# A two-helix minibinder for the tail tube protein

A leucine on a strand of the tail tube protein lay at the center of this site, with lysine and arginine side chains around it. A 71-residue minibinder was modeled against this surface.

Target sequence: MIKTDINTPSVQVGFDAFSYFRDLTKKNKLTQELGFLATTCSSPMAFEGMLENMQKSRNFIVIDDTNDGNVAVNGDGSFRKIVTYTVWILMRYRLNDMNDRQEKLNTCRKVFRQFLSRILMDKMKWESDFTYLLSDQVDNREIGAYFINGLTGVEFHIDVSEPLDLVYNNEEWNE

Starting binder sequence: MSNENLTLEEAKARAEELEKQYDKVEEEKEATGASDSALQEYYKKRLLELNKQAVPVYERIIELEEEEAAQ

Folding the sequences together gives this model.
């Protein structure tokens, strides 16, 4: 679900990836029944340390809060902000138990399919806010054994385009 | 129990207690033979319930730590 903060009109309309995926995590039966925690991380290097501080939780949806992006111009002259969001679907497995790891990875594959199915449905709702999923190709990769402190799962990426207001405002500048 | 009213220290203590319970149940499950499917299912349900209780506690901790960092 795209969340729009309309308490401050004209200033803060945009795709809120963390709120969207936290909402998916709360609405999805599988992640709710299994107790997935939605959270953010600021870098791949901080990621492992952050999860060690949360090692008492077992399952995660992690959204990167530091994303790559670009500014582009549409054919109609309007400007866009295009951001690639990275999401990890992770489950903790019992160390030295490769059957447990495989079960958890298979569950993460199911969560990925269910999330992707929902994203493809929700993207039509985003279009009312001129927000678009730019590619039907969703890059994904599975997390290898022993990658992060007994966690396995699926990493995926979505590219989201949204309006960007670049009208020059004299009040932002010292002249 | 409402997690909305927990202080940061109370939320951390609750999370630690839930983890201790989880570890104990997990040890009991590992000591049980894998072929005892009824007991294995009982333990799986107990572990699931503990994890589901822990999620909102960790959500509260994250919220409180973000509030401190923003101030």
């Amino acid at each position: 679900m795209i969340k729009t903060d309309i308490n401050t009109p004209s200033v803060q309309v945009g795709f809120d990836a963390f709120s969207y995926f936290r909402d998916l995590t709360k609405k999805n039966k599988l992640t709710q029944e299994l107790g997935f925690l939605a959270t953010t991380c600021s870098s791949p290097m901080a990621f492992e340390g952050m999860l060690e501080n949360m090692q008492k939780s077992r399952n995660f949806i992690v959204i990167d809060d530091t994303n790559d992006g670009n500014v582009a111009v549409n054919g109609d002259g309007s400007f866009r902000k295009i951001v690639t969001y990275t999401v990890w679907i992770l489950m903790r497995y019992r160390l030295n138990d490769m059957n447990d790891r495989q079960e958890k990875l298979n569950t993460c594959r199911k969560v990925f399919r269910q999330f992707l199915s929902r994203i493809l449905m929700d993207k039509m709702k985003w279009e009312s806010d001129f927000t678009y999923l730019l590619s039907d190709q969703v890059d994904n990769r599975e997390i290898g054994a022993y990658f992060i402190n007994g966690l396995t799962g699926v990493e995926f990426h979505i590219d989201v385009s949204e309006p960007l207001d670049l009208v020059y405002n004299n009040e932002e500048w010292n002249e | 129990m409402s997690n909305e009213n927990l202080t940061l220290e109370e939320a951390k203590a609750r999370a630690e207690e839930l983890e201790k319970q989880y570890d104990k149940v997990e040890e009991e499950k590992e000591a049980t033979g894998a072929s005892d499917s009824a007991l294995q299912e009982y333990y799986k349900k107990r572990l699931l319930e503990l994890n589901k209780q822990a999620v909102p506690v960790y959500e509260r901790i994250i919220e409180l730590e973000e509030e401190e960092a923003a101030q």

All structures and binding outcomes here were computed, and none was tested experimentally.

In the starting model, the binder's second helix set Val55, Tyr58, Glu59 and Ile62 against that leucine, target Leu37. Binder Asn51 hydrogen-bonded to the backbone of target Leu34 and Gly35, while Glu30 on the first helix paired with target Arg94. Each round applied script-chosen edits to the best design so far. Edits always refer to binder positions.

## Round 1: Tyr22His + Lys29Arg + Glu59Leu

In the modeled complex, this variant bound less favorably than the starting design and was dropped. It had no reliable placement on the target. Leucine could not keep Glu59's salt bridge to target Lys26, and arginine preserved the positive charge that Lys29 held near target Arg94. Tyr22 had made no stable contact.

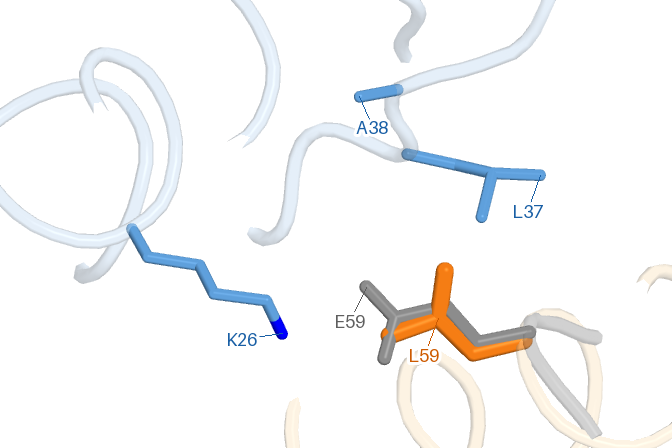
Glu59Leu, overlaid on the earlier design's pose near target Lys26 and Leu37, with the old side chain gray, the new one orange and target residues blue. These views use one predicted model apiece and draw its polar contacts as dashes; only those that persist from model to model count as bonds in the text.

## Round 2: Glu26Tyr + Leu48Ser + Val55Met

This set hurt predicted binding, left the pose uncertain and was discarded. Leu48 had rested on target Leu34, and Val55 on target Gly35, Phe36 and Leu37. Serine offers little nonpolar surface, and methionine may have been too long for valine's place. Tyrosine also removed an acid at the fringe of target Arg94.

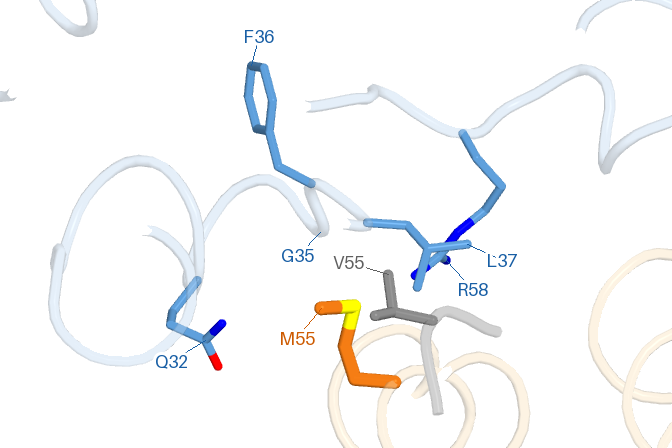
Val55Met beside target Gly35, Phe36 and Leu37.

## Round 3: Glu19Asp + Lys52Leu + Tyr58Trp

These edits improved predicted binding and were carried forward. Tyr58 had packed on target Leu37, and the larger tryptophan reached Met54 and Arg58 as well. Asp19 packed against target Gln55 and formed a salt bridge with Arg58, where glutamate had only grazed the surface. Leu52 made lighter contact with target Glu33 than lysine had. The broader ring and the new ion pair were both plausible contributors.

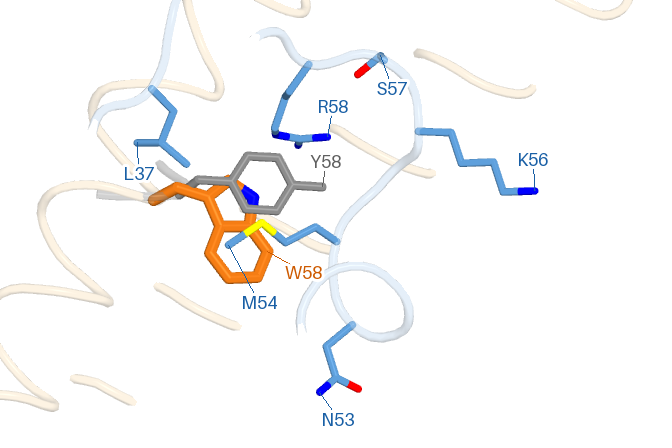
Tyr58Trp with target Leu37, Met54 and Arg58.

## Round 4: Leu48Phe + Ala54Leu + Ile62Asp

The prediction was far worse than for the round 3 design, which stayed in place. No dependable pose emerged. Aspartate put a charge where Ile62 had covered target Leu37, probably a costly mismatch. The other edits added bulk near target Leu34 and Arg58.

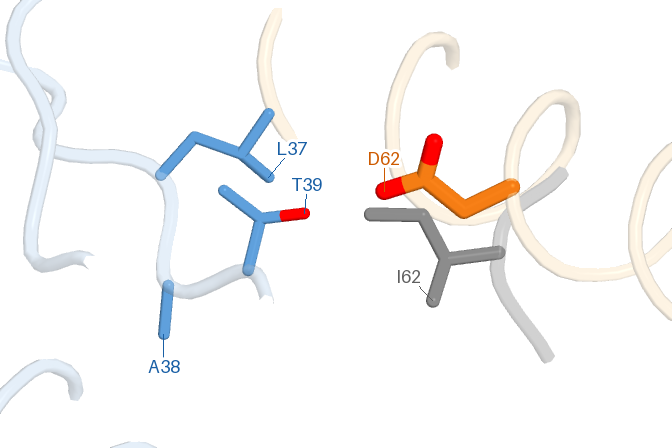
Ile62Asp near target Leu37, Ala38 and Thr39.

## Round 5: Glu17Ala + Glu30Asp + Glu68Gln

This combination rendered the binder more potent in the prediction and became the best design so far. Glu30 had lost its hold on target Arg94 in the round 3 model. Asp30 restored that salt bridge and binder Glu26 added another, although Asp19 lost its bridge to target Arg58. Positions 17 and 68 had no lasting contact before or after, so the paired acids offered the most visible explanation.

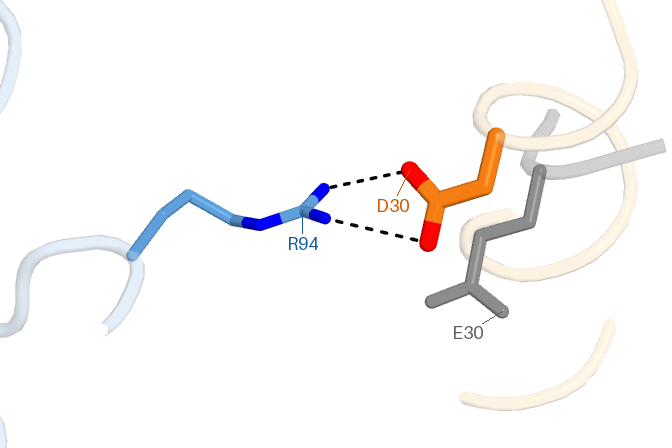
Glu30Asp beside target Arg94.

## Round 6: Asp19Glu + Leu50Asp + Asn51Trp

The modeled variant bound less favorably than the round 5 design and was not kept. Asn51 had hydrogen-bonded to target Ser57 and the backbone of Leu34 and Gly35. Tryptophan kept only the Gly35 bond, while packing on Gly35 and Arg58. Asp50 gave up a faint contact with target Gln55.

Salt bridges did appear, from binder Glu19, Lys44 and Glu59 to target Arg58, Glu103 and Lys26 respectively. The lost hydrogen bonds may have outweighed them.

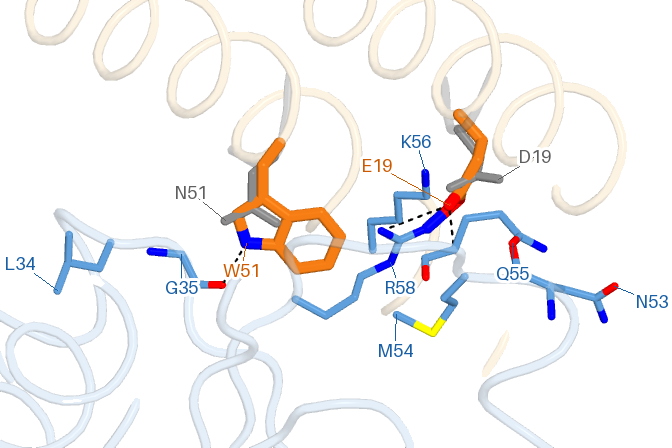
Asn51Trp and Asp19Glu among target Leu34, Gly35, Met54 and Arg58.

## Round 7: Leu18Thr + Asn51Trp + Ile62Val

This trio hurt predicted binding badly and was dropped. The binder could not be placed with confidence. Tryptophan again removed Asn51's amide, this time while valine shortened the side chain covering target Leu37, so two neighboring anchors may have weakened together. Leu18 had only brushed target Gln55.

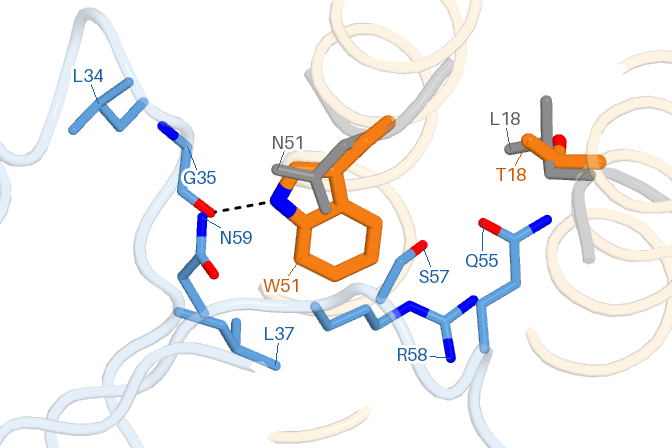
Asn51Trp and Leu18Thr near target Leu34, Gly35, Gln55 and Arg58.

## Round 8: Leu50Tyr + Glu59Gln + Glu66Lys

These edits severely impaired predicted binding, and the round 5 design remained. All three original residues had touched the target only lightly, and the variant had no trustworthy pose, so contacts explained little. Neutralizing one acid and reversing another near target Arg22 and Lys26 may have been electrostatically unfavorable.

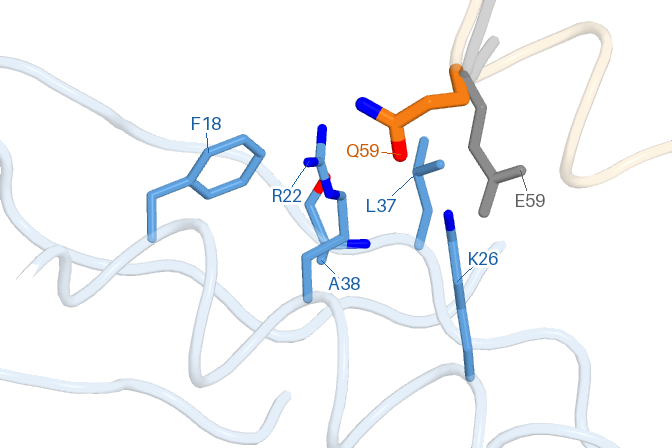
Glu59Gln near target Arg22, Lys26 and Leu37.

## Round 9: Glu26Asp + Ala54Ser + Pro56Lys

The computed verdict was better, and this variant replaced the round 5 design. Asp26 kept the salt bridge to target Arg94 with less packing than glutamate. Ser54 and Lys56 just reached target Gln55 and Gln32 respectively. Elsewhere, binder Asn51 packed on target Arg58 and Glu66 paired with target Arg22. Removing a proline from the second helix may have let it sit better, though no variant isolated that edit.

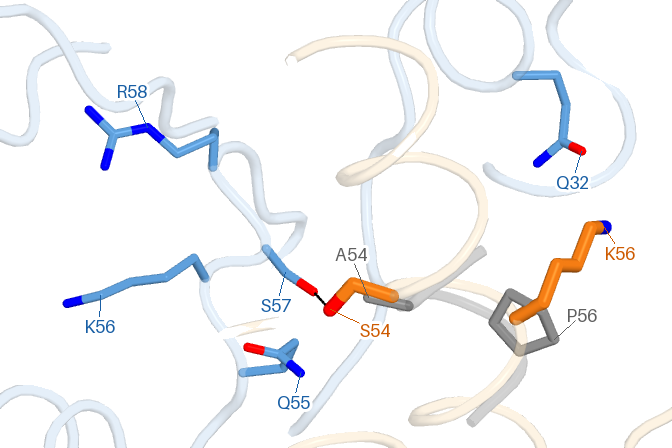
Ala54Ser and Pro56Lys with target Gln32, Gln55 and Arg58.

## Round 10: Leu18Asp + Val55Phe + Ile62Arg

This set rendered the binder far less potent in the model, with no credible pose, and was discarded. Val55 had fitted against target Gly35, Phe36 and Leu37, where a phenyl ring probably lacked room. Arginine brought positive charge to position 62, which lay beside target Arg22 and Leu37. Leu18 had no persistent contact.

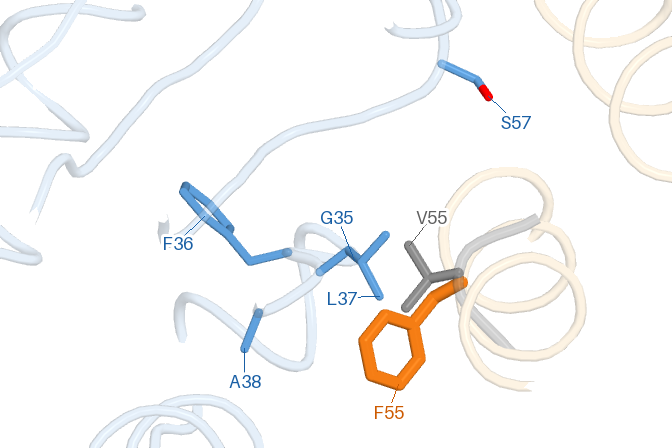
Val55Phe against target Gly35, Phe36 and Leu37.

## Round 11: Ala15His + Asp23Ile + Glu59Leu

The variant was predicted to bind much less favorably than the round 9 design and was set aside. Its pose was unresolved, and the old contacts, all slight, gave no clear reason. Asp23 and Glu59 had been near target Lys56 and Lys26, so losing both acids may have mattered. Ala15 had skimmed target Gln55.

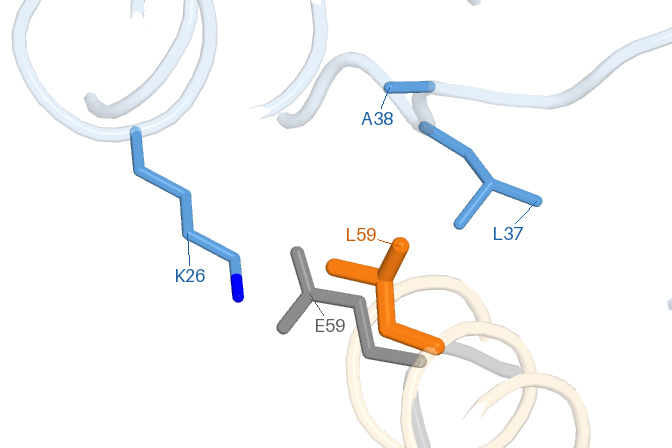
Glu59Leu, overlaid on the earlier design's pose near target Lys26 and Leu37.

## Round 12: Arg14Pro + Asp19Tyr + Trp58Val

These changes did heavy damage to predicted binding and were not kept. No convincing complex formed. Valine was probably too small to span target Leu37, Met54 and Gln55 as Trp58 had. Tyrosine replaced Asp19 against target Gln55, and proline at the noncontacting position 14 could have disturbed the first helix.

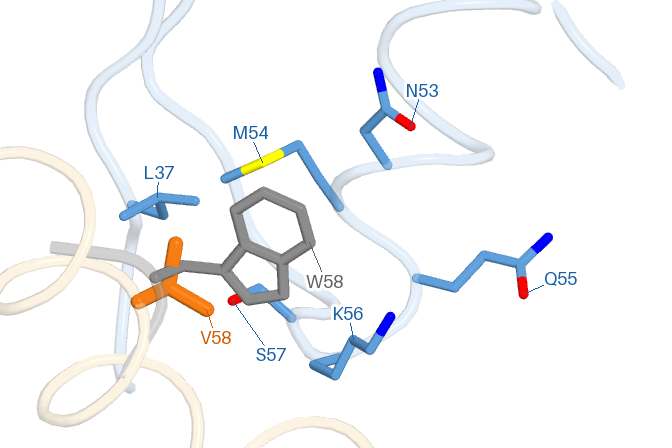
Trp58Val with target Leu37, Met54 and Gln55.

## Round 13: Asn51Tyr + Trp58Tyr + Glu59Ala

Together these edits greatly impaired predicted binding, and the variant, which had no settled pose, was dropped. It lost Asn51's amide at the target backbone, the larger ring over target Leu37 and Met54, and an acid near target Lys26. The starting design had docked with Tyr58, so that edit alone seemed unlikely to explain the loss.

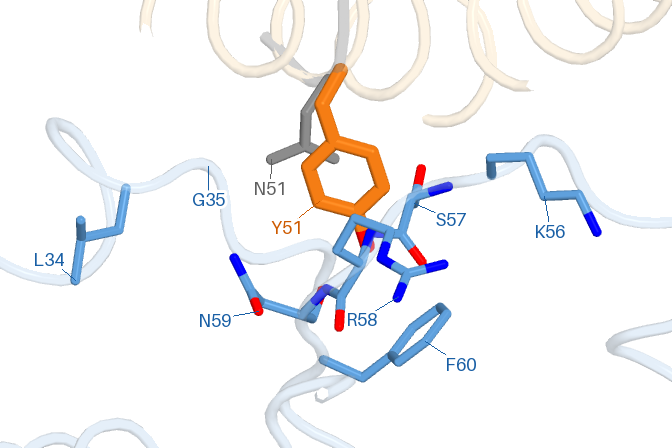
Asn51Tyr, overlaid on the earlier design's pose near target Leu34, Gly35 and Arg58.

## Round 14: Asp19Pro + Asn51Lys + Glu66Asp

The predicted result was far worse, leaving the round 9 design in place. The pose was again doubtful. Lysine exchanged Asn51's backbone-binding amide for a positive charge beside target Arg58. Proline risked kinking the first helix where Asp19 met target Gln55, and the shorter Asp66 may have fallen short of target Arg22.

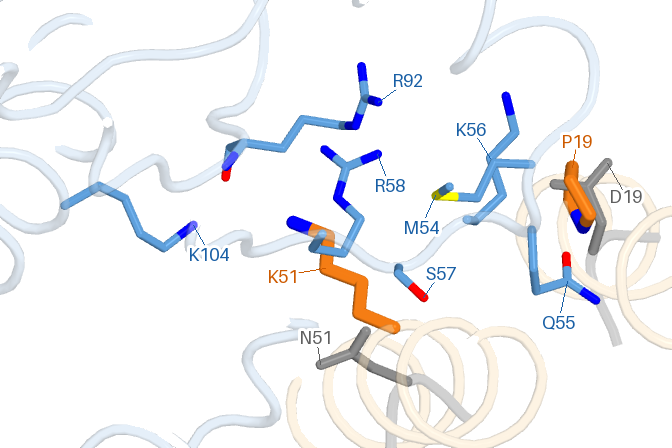
Asn51Lys and Asp19Pro near target Gln55, Ser57 and Arg58.

## Round 15: Ala11Leu + Gly33Pro + Lys44Asp

These edits rendered the binder more potent in the prediction and were kept. None of the three positions held a stable target contact before or after, yet binder Ile62 gained packing on target Phe18 and Glu63 gained a salt bridge to target Lys26. The effect was presumably indirect, perhaps through a stiffer loop at Pro33 or a more negative overall charge.

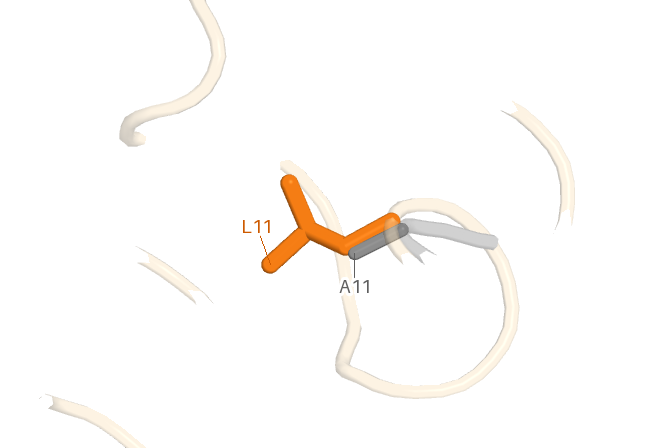
Ala11Leu, with no target residue close enough to be drawn.

## The final design

The round 15 variant was the best overall, combining the edits of rounds 3, 5, 9 and 15. Its predicted binding was far better than the starting design's, and its interface was modeled with confidence.

Final binder sequence: MSNENLTLEELKARAEALDKQYDKVDEEKDATPASDSALQEYYDKRLLELNLQSVKVWERIIELEEEQAAQ

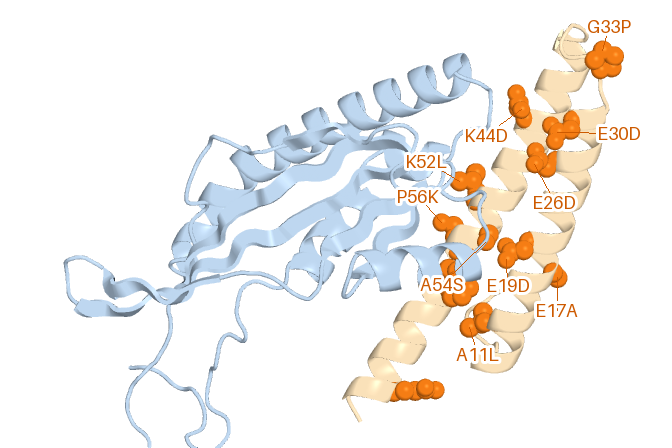
The final complex, with the target pale blue, the binder pale orange and side chains that differ from the start as orange spheres.

## What the predictions favored

Because edits came in groups, these preferences were inferences. The predictions favored a closely fitted nonpolar core over target Leu37: compact Val55, broad Trp58 extending to target Met54, and Ile62 reaching target Phe18, with Leu48 on target Leu34 alongside. They also favored a small amide, Asn51, bonding to the backbone of target Leu34 and Gly35.

Around this core, acids suited the target's basic rim. Binder Asp19 paired with target Arg58, which also hydrogen-bonded to binder Ser54. Asp26 and Asp30 paired with target Arg94, Glu63 with target Lys26, and Glu66 with target Arg22.

The changes to avoid were those seen only in variants predicted to bind worse: replacing binder Leu48, Asn51 or Glu59, enlarging Val55, shrinking Trp58, shortening or charging Ile62, and putting proline into the first helix.